The target is a transglutaminase-like domain-containing protein from the Patescibacteria group.

Target sequence: MNKYLQFGKYTKNCPQWLLDKVRNIKKSDSQKEYILKILEAIREEFNPEKYRTTYTNDFKKSRFISVKDVLAKRQRSCGSRATVVASVLRNLGIPTKLIHGFYIKDNPNMKHAWNEVFMKNKWVPFDSTRKDFKIGKYHIKKEAWVDWGDLEKVYKK

Starting nanobody, numbered sequentially along the chain: EVQLVESGGGLVQAGDSLRLSCTASGRTSRIVLTAWFRQAPGKEREFVSVIYLISGVIDYADSVRGRFSISADSAKNTVYLQMNSLKPEDTAVYYCAVREFLRGRDVPRVSAYDHWGQGTQVTVSS

Every structure and binding outcome below comes from a computed prediction of the interface, not from measurement.

## Design 1: S55->T + D59->P

The S55->T + D59->P variant is predicted to be far less able to bind than the starting nanobody, which serves as the first reference. In that reference, CDR2 residues S55 and D59 hydrogen-bond to the backbone of target G93 and M1, respectively. The variant cannot be placed reliably, and the effects of its substitutions cannot be separated.

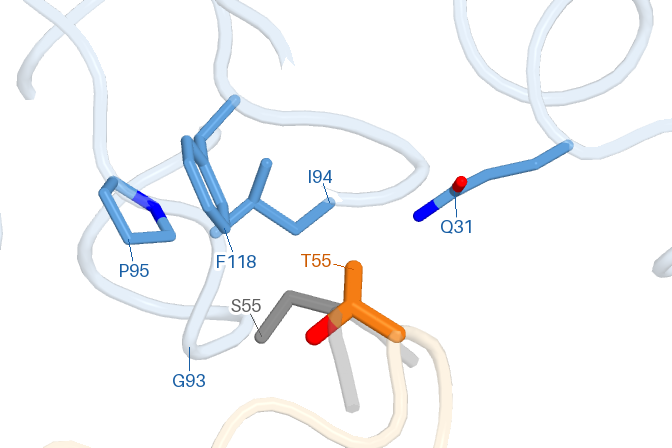
S55->T overlaid on the reference pose near target G93, I94 and P95, with the old side chain gray, the new one orange and target residues blue. Throughout, dashed lines are the polar contacts of just the one model drawn; the discussion ignores those that don't recur across predictions.

## Design 2: F101->W

Per the model, F101->W probably leaves recognition of the target intact, and the reference is unchanged. At this CDR3 position, both rings lie against target L19, R23, N91 and L92. This largely nonpolar patch appears to accept a larger ring without rewarding it.

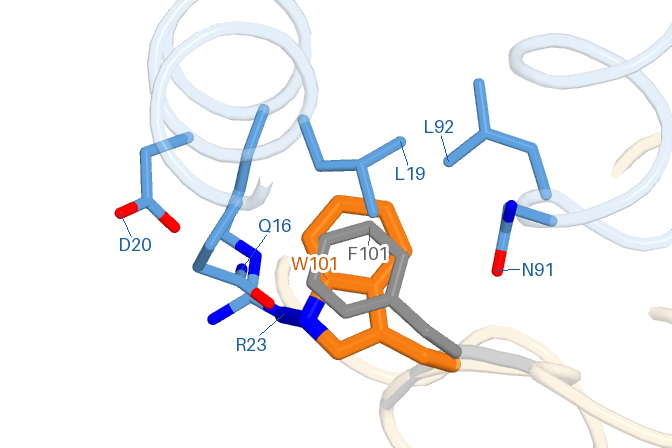
F101->W beside target L19, R23, N91 and L92.

## Design 3: Y52->N

The Y52->N variant looks like a far worse binder than the reference in the prediction. Y52 in CDR2 rests against target L5 and G93, whereas the asparagine variant has no dependable bound arrangement. A short polar amide probably cannot replace the broad surface of the ring.

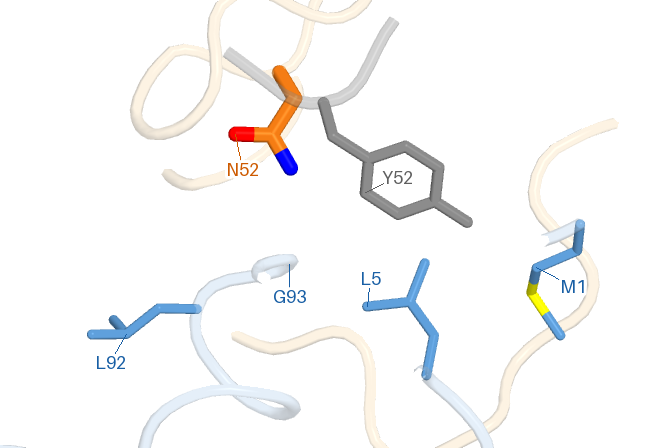
Y52->N with target M1, L5, L92 and G93.

## Design 4: S29->D + V57->I

Introduced into the reference, S29->D + V57->I boosts predicted binding, and this design becomes the new reference. In CDR1, S29 only grazes target K27, while D29 forms a backbone hydrogen bond to it. In CDR2, I57 keeps the valine's contacts with target P95 and F118. The new bond or fuller nonpolar packing could explain the gain, but neither substitution is tested alone.

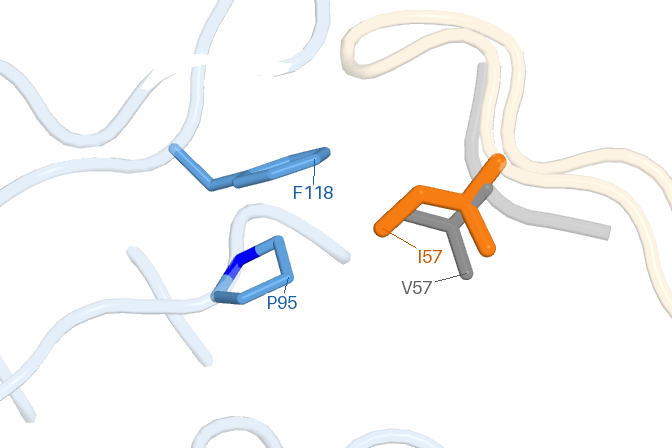
V57->I against target P95 and F118.

## Design 5: F101->L

F101->L is predicted to be neutral for binding and is not carried forward. Leucine retains contact with target L19, R23 and N91 but loses L92. Elsewhere, binder R30 and D59 gain hydrogen bonds, and binder L102 loses target L5. An aromatic ring thus seems dispensable at position 101.

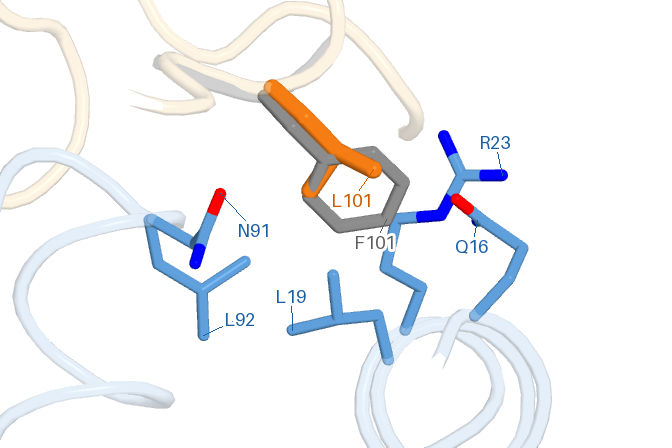
F101->L near target L19, R23, N91 and L92.

## Design 6: S55->V + L102->P

S55->V + L102->P is expected to leave the nanobody much less able to bind. In the reference, L102 in CDR3 touches target L5, N91 and G93, and its backbone hydrogen-bonds to that of N91. No reliable pose emerges for the variant. Proline lacks a backbone NH and valine lacks serine's hydroxyl, so either substitution could disrupt the local fit.

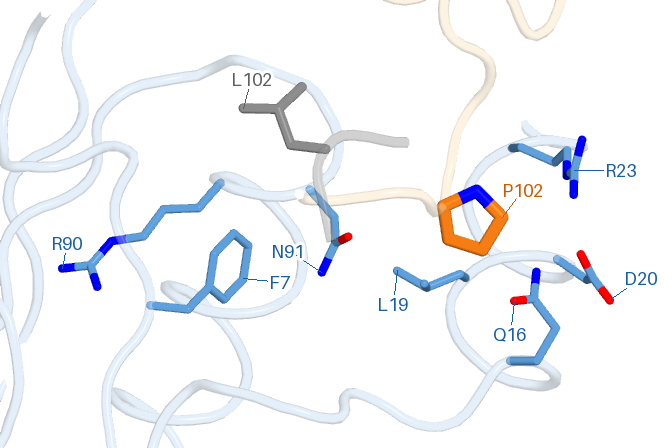
L102->P overlaid on the reference pose, with target F7, R90 and N91.

## Design 7: D59->N + F101->I

According to the model, D59->N + F101->I probably impairs recognition severely. Binder D59 contacts target M1, whereas N59 only brushes target N2. Binder I101 keeps the same partners as the tolerated leucine of design 5, so those contacts do not explain the drop. Isoleucine's branching near the backbone, or the change at position 59, may be responsible.

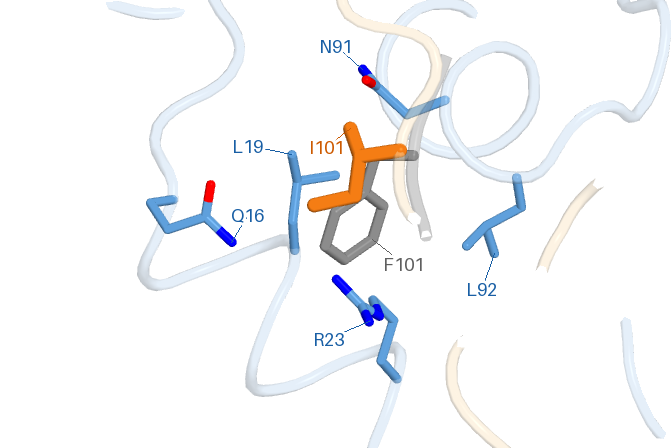
F101->I among target L19, R23, N91 and L92.

## Design 8: I31->D + I54->V

As modelled, the I31->D + I54->V variant looks like a much poorer binder than the reference. In CDR1, D31 turns a marginal contact with target K27 into a backbone hydrogen bond. In CDR2, V54 preserves the isoleucine's contacts with target K27, Y34 and I94 and its backbone bond to Q31. The contacts offer no clear reason for the loss.

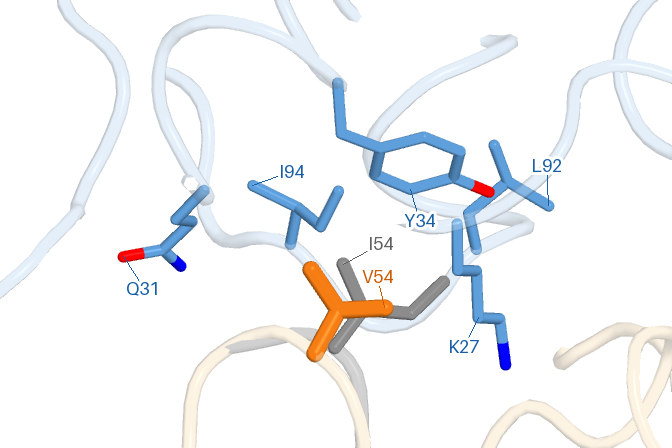
I54->V with target K27, Q31, Y34 and I94.

## Design 9: Y52->R + G104->A

Swapped into the reference, Y52->R + G104->A sharply impairs predicted binding. Binder Y52 lies against target M1, L5 and G93, and binder G104 scarcely reaches target F7. The variant's placement is uncertain. Losing the ring may be costly, as in design 3, although alanine could also restrict the CDR3 backbone.

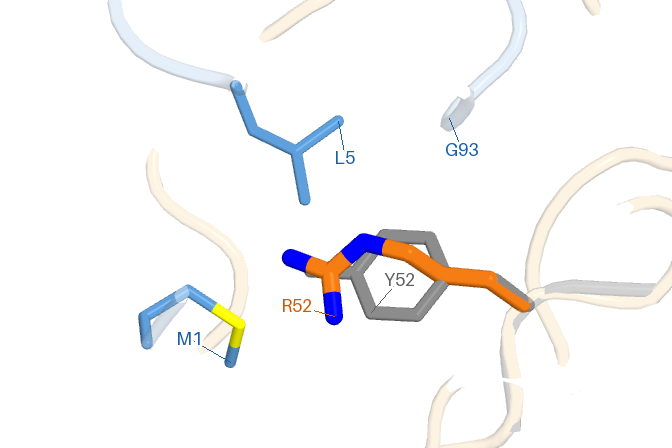
Y52->R overlaid on the reference pose beside target M1, L5 and G93.

## Design 10: R30->D + V107->I

R30->D + V107->I is computed to be unfavorable for binding. R30 in CDR1 sits against the like-charged target R23, and D30 forms a salt bridge there instead. In CDR3, I107 makes fuller contact with target M1 than valine does. Both changes look chemically helpful, so the contacts leave this result unexplained.

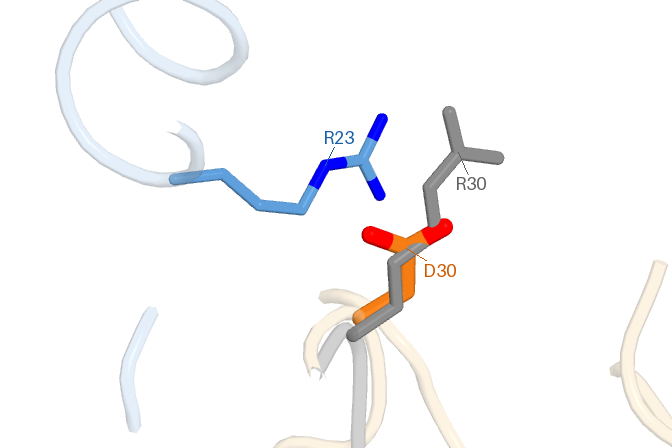
R30->D next to target R23.

## Design 11: R103->T

R103->T is predicted to leave the nanobody far less able to bind. This CDR3 position keeps its backbone hydrogen bond to target N91 but loses the bond to Q16. Its neighbors also lose contacts: F101 with target N91 and L92, and L102 with target L5. The β-branched threonine may therefore unsettle this stretch of the loop.

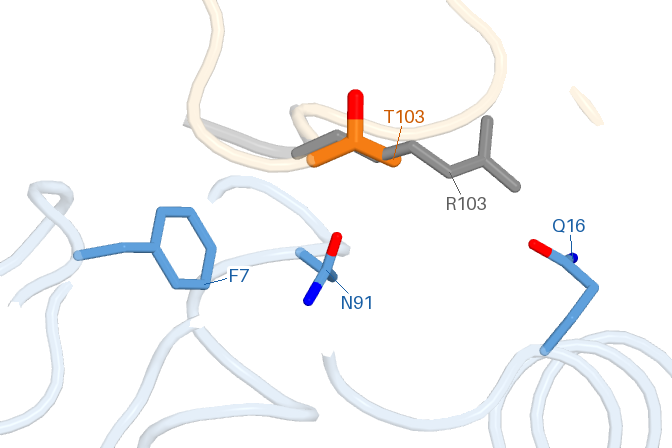
R103->T with target F7, Q16 and N91.

## Design 12: S55->Y + F101->V

Per the model, S55->Y + F101->V probably weakens recognition greatly. In the reference, binder S55 bonds to the backbone of target G93, and binder F101 covers the patch around target L19 and L92. The variant yields no trustworthy pose. Tyrosine may crowd its site, or valine may be too short to cover the patch.

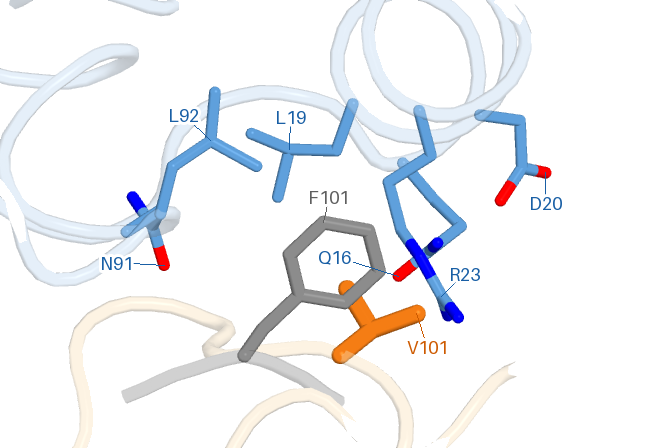
F101->V near target L19, R23, N91 and L92.

## Design 13: I54->T + R103->W

The I54->T + R103->W variant looks far weaker than the reference in predicted binding. Binder T54 keeps the backbone bond to target Q31 but loses the packing against K27, Y34 and I94. Binder W103 trades the hydrogen bond to target Q16 for packing against Q16 and L19. Lost nonpolar contact at position 54 is a plausible cause, though the tryptophan may contribute.

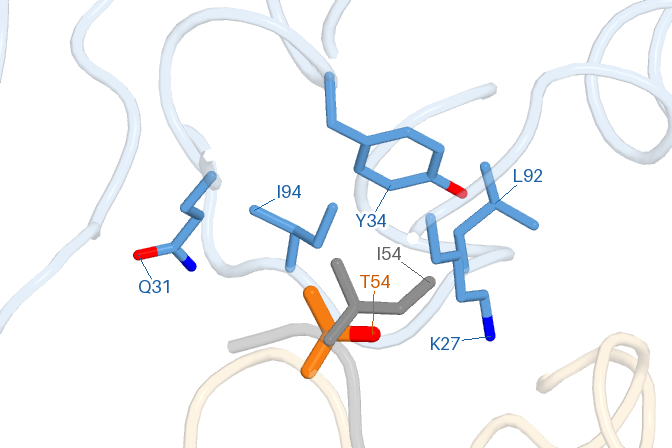
I54->T beside target K27, Q31, Y34 and I94.

## Design 14: S55->A + R103->L

Placed in the reference, S55->A + R103->L improves computed binding, and both substitutions are carried forward. Binder A55 gives up the hydrogen bond to target G93 and sits lightly against that region. Binder L103 loses the bond to target Q16 but keeps its backbone bond to N91. Neither lost bond appears essential, yet the contacts do not account for the gain. Unlike in design 11, the neighboring CDR3 contacts survive.

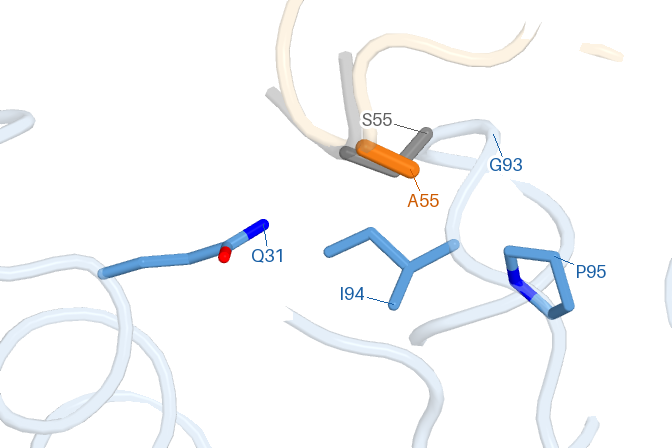
S55->A with target Q31, G93, I94 and P95.

## Design 15: L102->F + L103->Y

L102->F + L103->Y is predicted to be strongly unfavorable for binding. Binder F102 gains target M1 and F7 while losing G93, and binder Y103 adds a hydrogen bond to target Q16 and contact with L19. Both backbone bonds to target N91 persist. The contacts do not explain the decline, although the bulkier rings may fit the loop poorly.

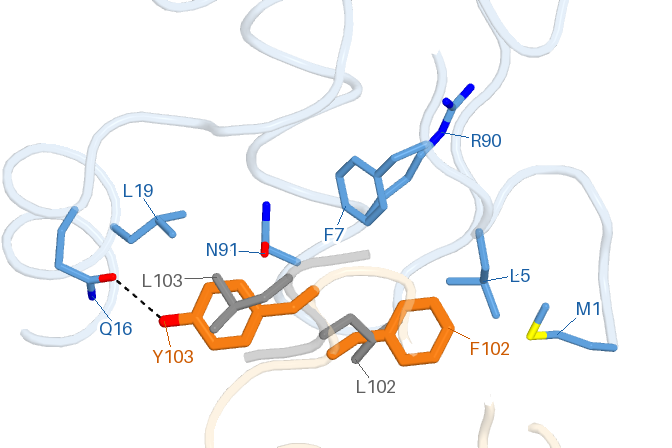
L102->F + L103->Y among target M1, L5, F7, Q16, L19 and N91.

## Design 16: I54->W

I54->W is expected to leave the nanobody better able to bind, and this design becomes the reference. Isoleucine contacts target K27, Y34 and I94, with a backbone bond to Q31. Tryptophan instead lies against target Q31, Y34, I35 and I94 and hydrogen-bonds to the backbone of F118. The indole probably suits this site by combining a wide nonpolar face with an NH donor. The gain comes even though binder I57 loses target P95 and F118.

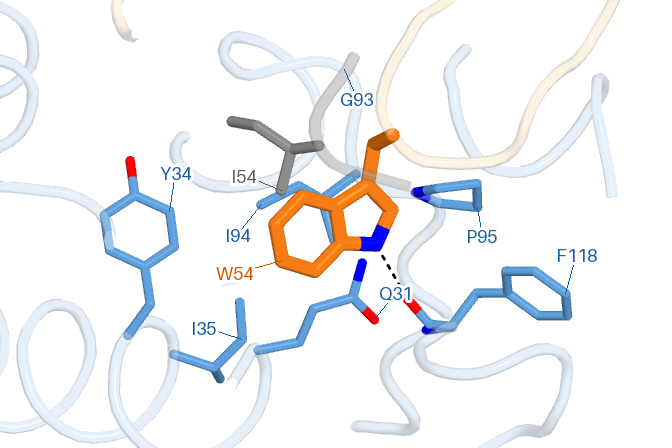
I54->W with target Q31, Y34, I35, I94 and F118.

## Design 17: W54->I + F101->G

In the model, W54->I + F101->G probably impairs recognition severely. The pose shifts, and binder I54 lacks the tryptophan's contact with target I35 and bond to F118. Binder G101 loses the ring's packing against target L19, R23 and L92. Reversing the previous gain probably explains part of the loss, and removing the side chain at 101 likely adds to it.

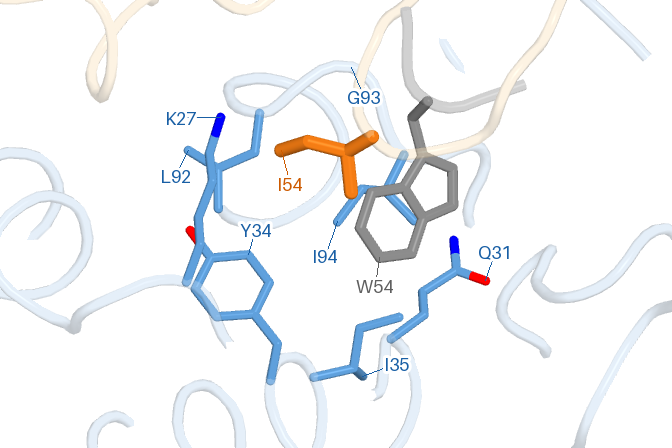
W54->I near target Q31, Y34, I35, L92 and I94.

## Final design

Design 16 is the best overall and is predicted, with a confidently modelled interface, to bind far better than the start. It carries S29->D + I54->W + S55->A + V57->I + R103->L.

Final sequence: EVQLVESGGGLVQAGDSLRLSCTASGRTDRIVLTAWFRQAPGKEREFVSVIYLWAGIIDYADSVRGRFSISADSAKNTVYLQMNSLKPEDTAVYYCAVREFLLGRDVPRVSAYDHWGQGTQVTVSS

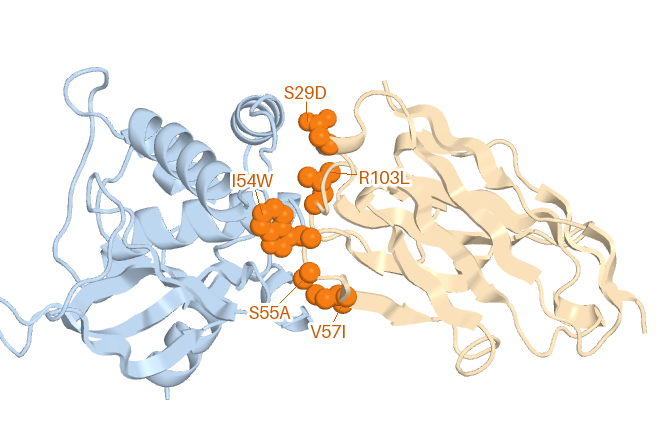
The final complex, with the target pale blue, the binder pale orange and side chains that differ from the start shown as orange spheres.

## What the predictions favor

The predictions favor a largely nonpolar interface carried by CDR2 and CDR3. In CDR2, they prefer tyrosine at 52 against target L5, and tryptophan at 54 against target Y34, I35 and I94. That tryptophan is the only gain traced to a single substitution. A small residue seems best at 55, although the larger ones are all tested alongside other substitutions.

In CDR3, position 101 accepts phenylalanine, tryptophan or leucine over target L19 and R23. Leucines at 102 and 103 keep the backbone hydrogen bonds to target N91. Binder E100 forms a salt bridge with target R23 but is never varied. Binder D29 and I57 are supported only as a pair, as are A55 and L103.

The clearest substitutions to avoid are asparagine at binder position 52 and threonine at 103. Paired substitutions also argue, less directly, against arginine at 52, smaller residues at 54, glycine or β-branched residues at 101, proline at 102 and aromatic rings at 102 or 103. An added salt bridge or hydrogen bond does not by itself ensure better predicted binding.